# Nanobody substitutions against an archaeal glycine cleavage H protein

The target is a probable glycine cleavage system H protein from unclassified Candidatus Bathyarchaeota.

Target sequence: MGKIEEFDLPEELYYFEEGRSWAKIESDGRVRVGLSDIAVKMASDIIFIRLKPKNATVVQGKGFGTMESSKWVGPLKSPVAGTIVESNDSLTKNPANIVKDPYGEGWAVVIQPTNLEEDLKNLLHNTEQLTTWAKKERENLQNK

Starting nanobody (numbered sequentially, not by an antibody scheme): EVQLVESGGGLVQAGGSLRLSCVASGILVSEFALAWYRQPPGNERDWVATIAPRVILYADSVKGRFTVSRDNAKNTLYLQMNSLEPEDTATYYCWDAPDEIWGQGTLVTVSS

In silico complex, binder last:
């Protein structure tokens, strides 16, 4: 288990700190995107997810969709710029998949990236970076 | 391209009411979350209310006095402000959640 400071953070993934989102670079060069375990724990409950459709363009740090919880509504911030080539329509009907399996069935969009090498420079991906991030987010959770 | 245009601001006496409008283009108000923020003179922008497909949320300071709503046919967001207080004086902004685009704002002045 890739637990770091009580969070499940698979170390093979890239993470966008501001959006608490993950990126998986797939063998065909596309990028699979979802919400990290940190995002799940910060939200407490997830009521509704609205994803941008196939062919929508996204920019690093801008929304690939929105999330609603009982206490918060806001953008799902993309870890990379590009074009959405798939959206997980099952999340609109069953947002609980994000809580149950954030890195598997809880995936949100697949992006054909347009600026990947530069975007990766702004993402976290090694154990030291993830540990530092997790400690900061644990503190944020305690101060809610 | 998302554009948000606020209107309806003005001068109102304490205890009065005012309704703000935000006309959206490039985004459907029925499908995505939008919010009202306000910036009191000399202060930072504060969140006021959010309306989304499933939830409506209000800041504690406006609960019971303000109501956010939408007209899907006009693609317009509204903020009904009742029992206005001088502390409600601010420029009010519309904001869309997925793109984080701001309108230009509409000034509300509440006099005592």
């Amino acid at each position: 288990m890739g637990k770091i400071e009580e969070f499940d953070l698979p170390e093979e993934l890239y993470y966008f700190e501001e959006g608490r989102s993950w990126a998986k670079i797939e063998s065909d060069g596309r990028v699979r995107v979802g919400l990290s375990d940190i995002a799940v724990k910060m939200a407490s409950d997830i009521i509704f997810i609205r994803l941008k459709p196939k062919n929508a363009t996204v920019v690093q740090g801008k929304g690939f969709g929105t999330m609603e919880s009982s206490k918060w509504v806001g953008p799902l911030k993309s870890p990379v710029a590009g074009t959405i080539v798939e959206s997980n329509d099952s999340l609109t009907k069953n947002p609980a998949n994000i809580v149950k399996d954030p890195y598997g069935e809880g995936w949100a969009v697949v992006i054909q990236p347009t600026n990947l090498e530069e975007d990766l420079k702004n993402l976290l991906h090694n154990t030291e970076q993830l540990t530092t991030w997790a400690k900061k987010e644990r503190e944020n959770l305690q101060n809610k | 391209e998302v554009q948000l245009v606020e209107s309806g601001g003005g001068l109102v006496q304490a205890g009065g009411s005012l309704r703000l409008s935000c006309v959206a283009s490039g985004i459907l108000v029925s499908e995505f979350a939008l919010a009202w923020y306000r910036q009191p003179p000399g202060n930072e922008r504060d969140w006021v209310a959010t309306i989304a497909p499933r939830v409506i949320l209000y800041a504690d300071s406006v609960k019971g006095r303000f109501t956010v709503s939408r007209d899907n046919a006009k693609n317009t967001l509204y903020l009904q402000m009742n029992s206005l207080e001088p502390e409600d004086t601010a420029t009010y902004y519309c904001w869309d959640a997925p793109d984080e685009i701001w309108g230009q704002g509409t000034l509300v002045t509440v006099s005592s």

All structures and all gains, losses and ties described here were computed, not measured.

## Trial 1: Ala52 to Gly, Pro53 to His

In the binder's CDR2, Ala52 lay against target Glu68 and Val73, and Pro53 against Phe48 and Glu68. The pair of substitutions was predicted to strengthen binding and became the running best.

Gly52 only grazed Glu68, while His53 kept the Phe48 contact and hydrogen-bonded to Glu68 through its backbone. Proline lacks the amide hydrogen for such a bond, and glycine may have made room.

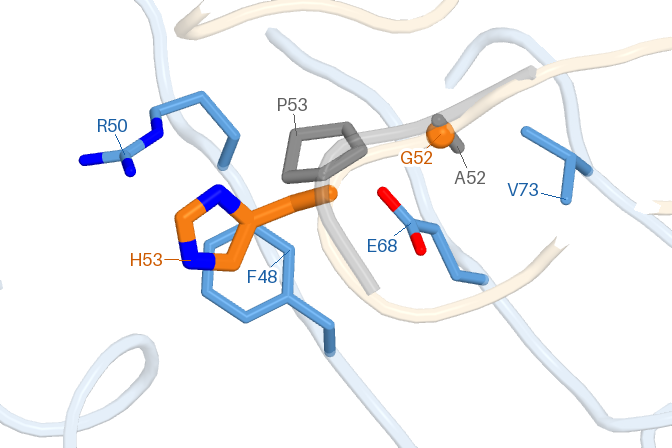
Ala52 to Gly and Pro53 to His, with old side chains gray, new ones orange, and target Phe48, Arg50, Glu68 and Val73 blue. Only one of the repeated predictions is pictured each time, with dashes for its possible hydrogen bonds; the text counts only contacts that most of the models share.

## Trial 2: Thr50 to Met, Leu57 to Ser

Also in CDR2, Thr50 touched target Val73, and Leu57 rested on Lys71 and Trp72. Changing both was predicted to weaken binding sharply.

Met50 reached Trp72 as well as Val73, but Ser57 made no lasting contact. Losing leucine's hydrophobic cover plausibly hurt, though methionine may have contributed.

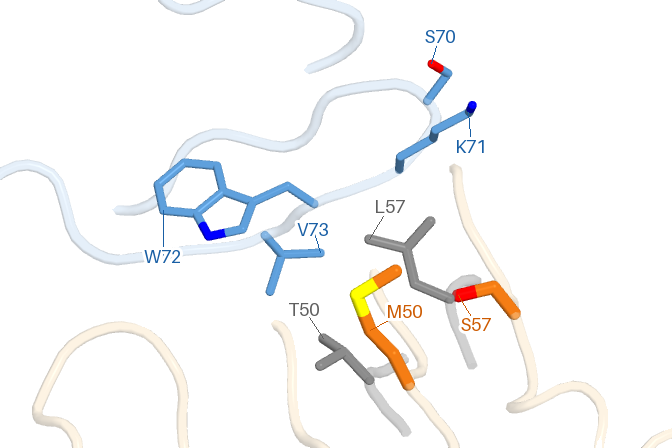
Thr50 to Met and Leu57 to Ser beside target Lys71, Trp72 and Val73.

## Trial 3: Pro98 to Trp

Pro98, in CDR3, touched target Thr66 and shared a backbone hydrogen bond with Gly63. Tryptophan was predicted to strengthen binding and was carried forward.

It spread across target Arg50, Leu51, Lys52 and Gly65, with a backbone hydrogen bond to Lys52. The broad indole probably suited the aliphatic stems of arginine and lysine. Binder Trp95 also gained contact with target Pro75, and binder Glu100 with Lys62 and Gly63.

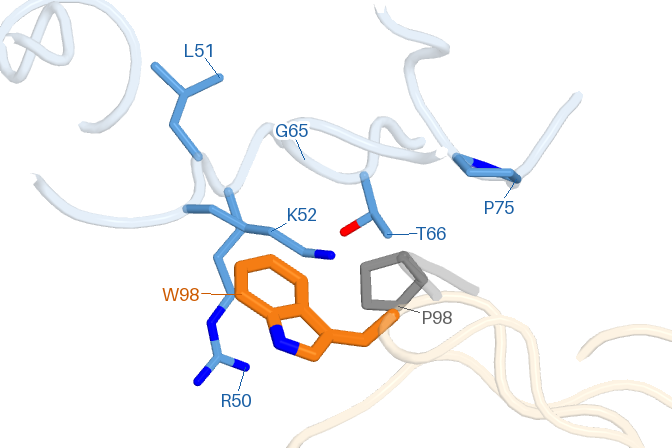
Pro98 to Trp among target Arg50, Leu51, Lys52 and Gly65.

## Trial 4: Glu100 to Tyr

CDR3's Glu100 lay against target Lys62 and Pro75 and hydrogen-bonded to the Gly63 backbone. The model predicted that tyrosine would weaken binding.

Tyr100 kept all these interactions, so contacts did not explain the loss. An acid may simply suit the lysine-rich surroundings better.

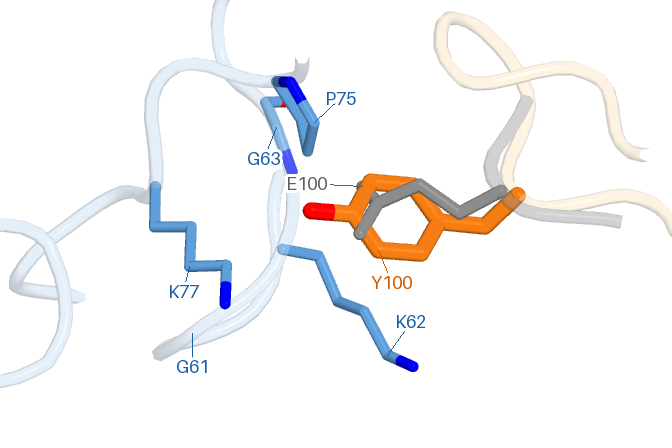
Glu100 to Tyr near target Lys62, Gly63, Pro75 and Lys77.

## Trial 5: Arg54 to Tyr

Arg54, in CDR2, covered target Ile47 and Phe48 and made a backbone hydrogen bond to Glu68. Predicted binding was essentially unchanged with tyrosine, and the running best kept arginine.

Tyr54 reproduced the same contacts, suggesting that this position did not need a positive charge.

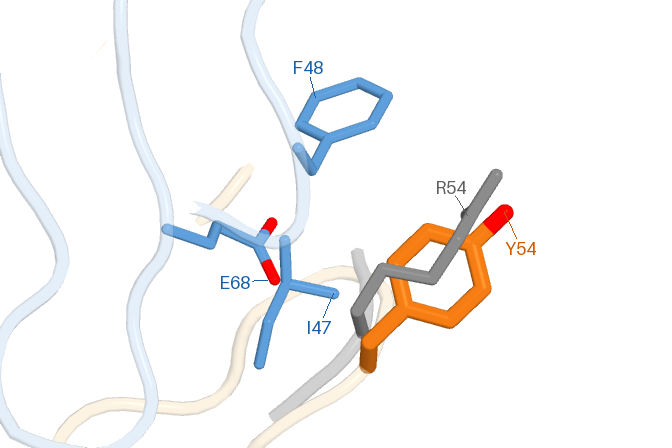
Arg54 to Tyr beside target Ile47, Phe48 and Glu68.

## Trial 6: Gly52 to Lys, Arg54 to Lys

Binder Gly52 barely reached target Glu68, while Arg54 met Ile47, Phe48 and Glu68. Two lysines were predicted to weaken binding greatly.

Lys52 formed a salt bridge with Glu68, but Lys54 lost its hold on the target and binder His53 lost its backbone bond. The new charge pair apparently could not make up for a disturbed loop.

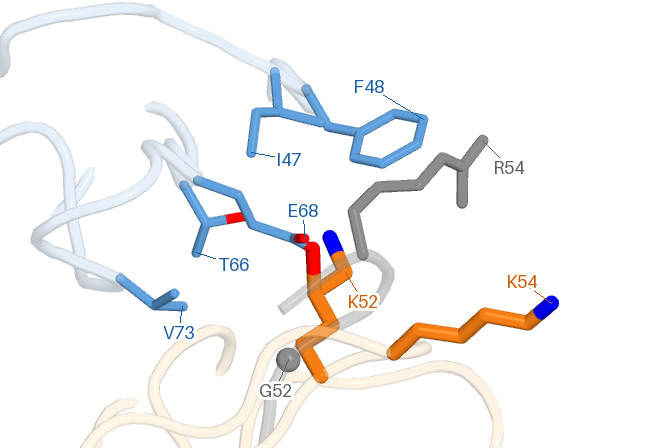
Gly52 to Lys and Arg54 to Lys near target Ile47, Phe48 and Glu68.

## Trial 7: Gly52 to Gln, Arg54 to Tyr

The same binder positions changed, with Gly52 again skimming target Glu68 and Arg54 covering Ile47 and Phe48. This combination was predicted to weaken binding severely.

Gln52 hydrogen-bonded to the target backbone at Ser69 and Val73, but Tyr54 retained only Ile47. Since Tyr54 alone had been neutral, glutamine was the likely culprit, perhaps wedging the loop out of place.

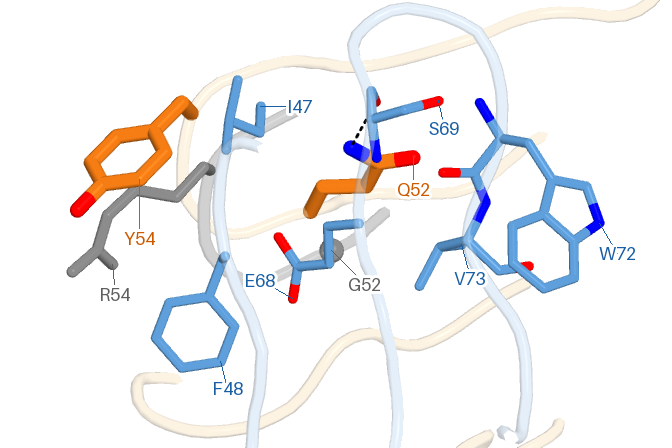
Gly52 to Gln and Arg54 to Tyr near target Ile47, Glu68, Ser69 and Val73.

## Trial 8: Ala33 to Lys, Leu57 to Ile

Ala33, in CDR1, brushed target Glu68 and Val73, while Leu57 leaned on Lys71 and Trp72. Together, the substitutions were predicted to weaken binding by a wide margin.

Lys33 hydrogen-bonded to target Thr66, and Ile57 kept only Trp72. Either a crowded charge or isoleucine's different branching could have been responsible.

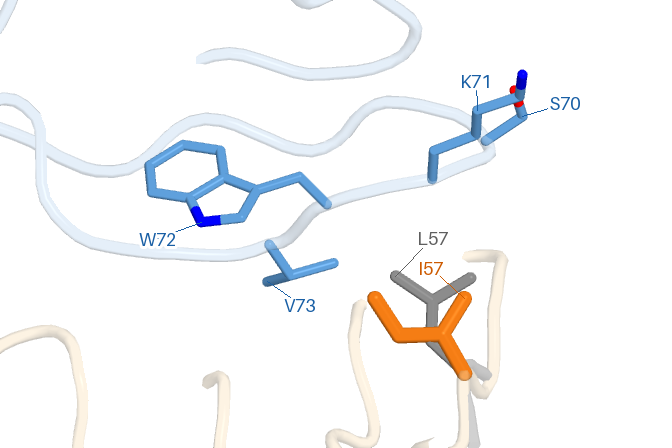
Leu57 to Ile beside target Lys71, Trp72 and Val73.

## Trial 9: Gly52 to Val, Val55 to Ile

Both Gly52 and Val55 of CDR2 faced target Glu68, the first faintly and the second through a backbone hydrogen bond. Enlarging them was predicted to weaken binding drastically.

No reliable bound arrangement emerged, so contacts could not be read. Crowding at position 52 was one possible cause.

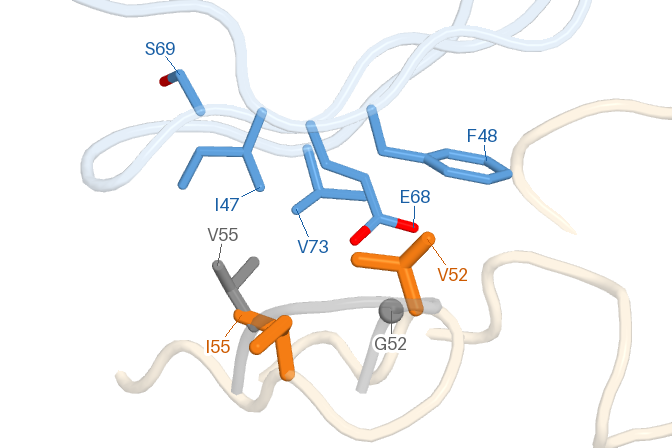
Gly52 to Val and Val55 to Ile, overlaid on the earlier design's pose near target Ile47, Glu68 and Val73.

## Trial 10: Gly52 to Thr, Leu57 to Tyr

Binder Gly52 hardly touched target Glu68, and Leu57 sat on Lys71 and Trp72. The prediction was that this pair would weaken binding substantially.

Thr52 pressed on Glu68 and Val73, while Tyr57 left its old partners and hydrogen-bonded to Glu68 and the Ser69 backbone. Binder His53 and Arg54 both lost their backbone bonds to Glu68, which probably outweighed the additions.

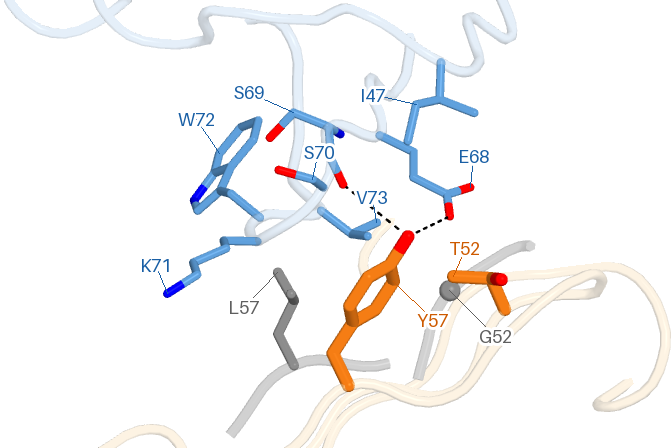
Gly52 to Thr and Leu57 to Tyr near target Glu68, Ser69, Trp72 and Val73.

## Trial 11: Glu31 to Gln, Gly52 to Glu

CDR1's Glu31 made a backbone hydrogen bond to target Arg50, and Gly52 lay just within reach of Glu68. These substitutions were predicted to weaken binding heavily.

The complex could not be modelled with confidence. An acid at binder position 52 might repel Glu68, and Gln31 could not form a salt bridge with Arg50, but neither effect was isolated.

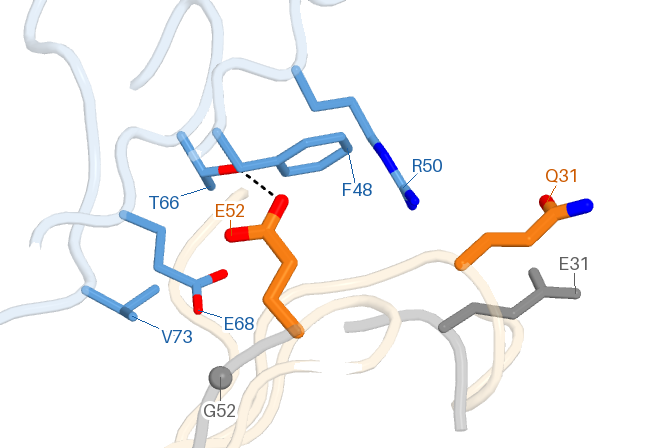
Glu31 to Gln and Gly52 to Glu near target Arg50, Glu68 and Val73.

## Trial 12: His53 to Tyr, Asp99 to Glu

Binder His53 touched target Phe48 and Glu68, whereas CDR3's Asp99 had no stable partner. The changes were predicted to strengthen binding, and both entered the running best.

Tyr53 kept the Phe48 contact and the backbone bond to Glu68, and Glu99 just reached target Lys52. Binder Glu31 gained a salt bridge to Arg50, and binder Val55 met Ile47 and Ser69. Better seating of the loops seemed likely, though neither substitution could be credited alone.

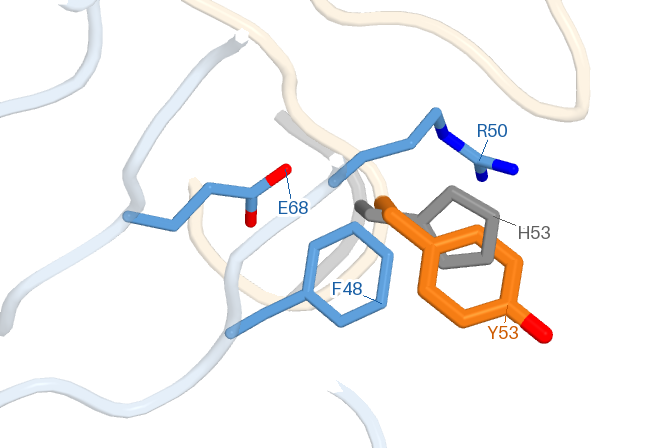
His53 to Tyr beside target Phe48, Arg50 and Glu68.

## Trial 13: Trp98 to Leu

Binder Trp98 spanned target Arg50, Leu51, Lys52 and Gly65. Leucine was predicted to weaken binding.

Leu98 touched Lys52, Gly63, Gly65 and Thr66 and restored the backbone bond to Gly63, but left Arg50 and Leu51. Binder Trp95 also lost target Pro75. Hydrophobicity without the indole's breadth appeared insufficient.

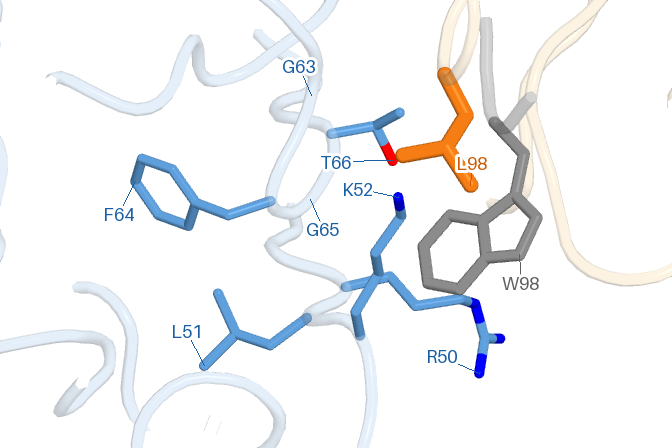
Trp98 to Leu among target Arg50, Leu51, Lys52, Gly63 and Gly65.

## Trial 14: Leu57 to Phe

Binder Leu57 now contacted target Lys71, Trp72 and Val73. Phenylalanine in its place was predicted to weaken binding.

The ring kept those partners and added Ser70, but the binder lost contacts at Ile47 and Phe48, along with the Arg50 salt bridge. The extra bulk may have shifted the nanobody.

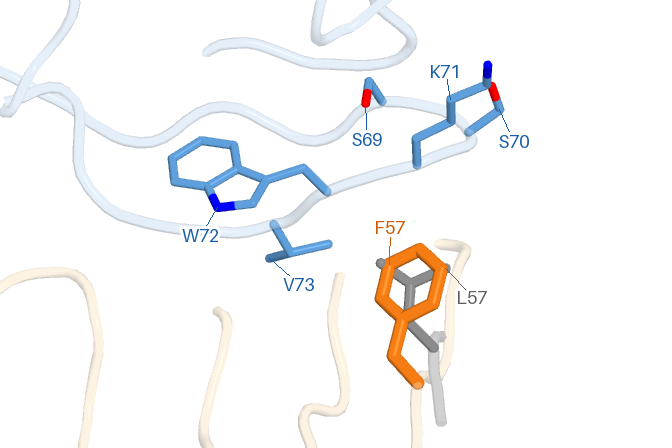
Leu57 to Phe against target Ser70, Lys71, Trp72 and Val73.

## Trial 15: Tyr53 to Asp, Glu100 to Arg

Binder Tyr53 met target Phe48 and Glu68, and Glu100 met Lys62, Gly63 and Pro75. Altering both charges was predicted to weaken binding dramatically.

Asp53 formed a salt bridge with target Arg50 but sat near Glu68. Arg100 left its old partners and paired with target Glu18, close to Lys77. Each thus gained a like-charged neighbour, a plausible cost, and binder Glu31 lost its own bridge to Arg50.

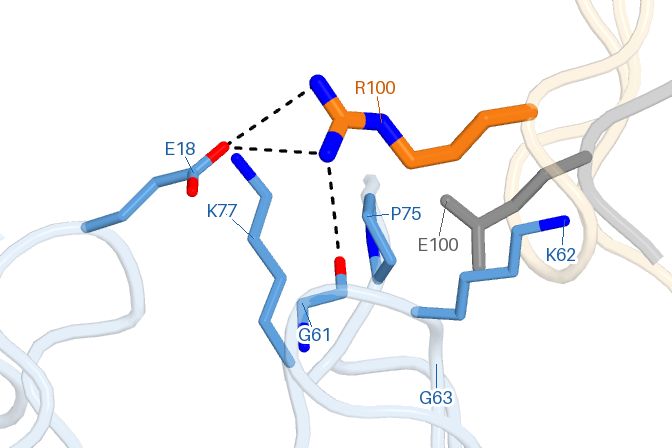
Glu100 to Arg near target Glu18, Gly61, Lys62 and Lys77.

## Trial 16: Tyr53 to Phe

Binder Tyr53 rested on target Phe48, with its backbone bonded to Glu68. Removing the hydroxyl left predicted binding about the same, and tyrosine stayed.

Phe53 kept both interactions, so the hydroxyl appeared dispensable.

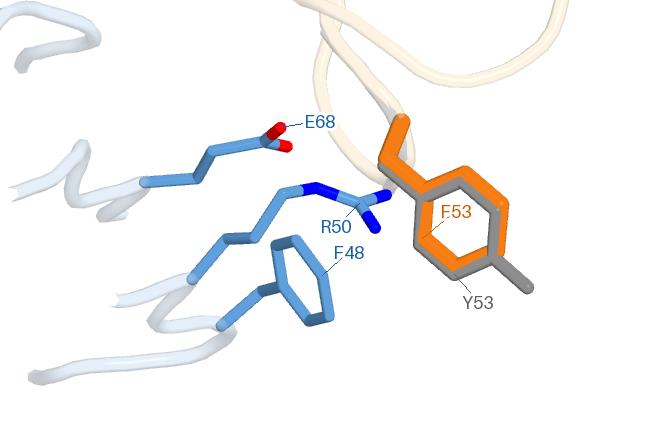
Tyr53 to Phe beside target Phe48, Arg50 and Glu68.

## Trial 17: Glu31 to Gly, Val55 to Lys

Binder Glu31 held target Arg50 by a salt bridge and a backbone bond, while Val55 nestled among Ile47, Glu68, Ser69 and Val73. The double substitution was predicted to weaken binding.

Both backbone hydrogen bonds survived, but Gly31 lost the salt bridge and Lys55 lay against only Ile47 and Ser70. Either loss could have mattered.

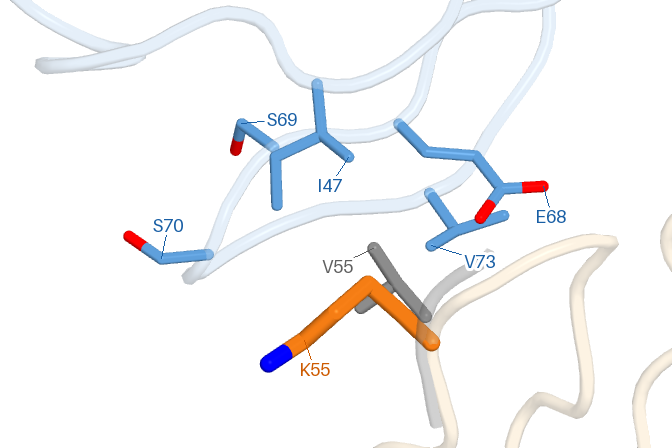
Val55 to Lys near target Ile47, Glu68, Ser70 and Val73.

## Trial 18: Trp98 to Lys

Binder Trp98 covered the target from Arg50 to Lys52, plus Gly65. Lysine was predicted to weaken binding.

Lys98 made only glancing contact with Lys52. A slender cation was probably a poor substitute for a broad ring on this positively charged patch.

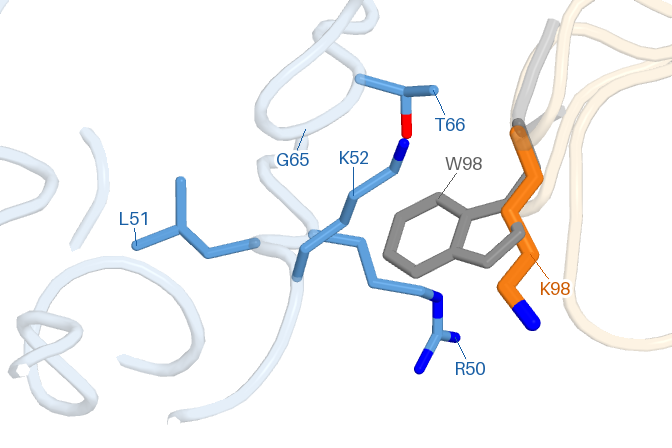
Trp98 to Lys near target Arg50, Leu51, Lys52 and Gly65.

## What the predictions favor

The best design came from trial 12 and carried Ala52 to Gly, Pro53 to Tyr, Pro98 to Trp and Asp99 to Glu. Its interface was modelled confidently, and it was predicted to bind far more strongly than the start.

Final sequence: EVQLVESGGGLVQAGGSLRLSCVASGILVSEFALAWYRQPPGNERDWVATIGYRVILYADSVKGRFTVSRDNAKNTLYLQMNSLEPEDTATYYCWDAWEEIWGQGTLVTVSS

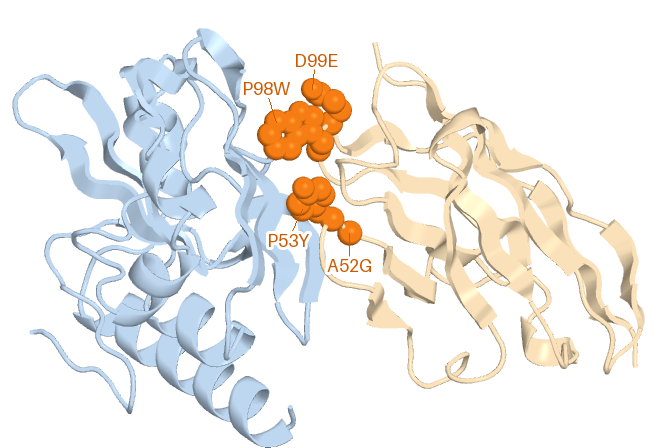
The final complex, with the target pale blue, the binder pale orange and side chains that differ from the start as orange spheres.

The predictions favored a CDR2 whose backbone at positions 53 to 55 hydrogen-bonded to target Glu68. Its side chains worked best as tyrosine or phenylalanine at 53 against Phe48, arginine or tyrosine at 54 over Ile47 and Phe48, valine at 55, and leucine at 57 on Lys71 to Val73. Binder position 52 appeared to need very little bulk: every variant that replaced its glycine fared far worse, although each carried a second substitution.

Along the target's basic surface, the predictions favored binder Trp98 across Arg50 to Lys52, with glutamates at 31 beside Arg50 and at 100 beside Lys62. They argued against shrinking Trp98, enlarging Leu57, placing like charges together, or adding contacts at the expense of the backbone bonds to Glu68.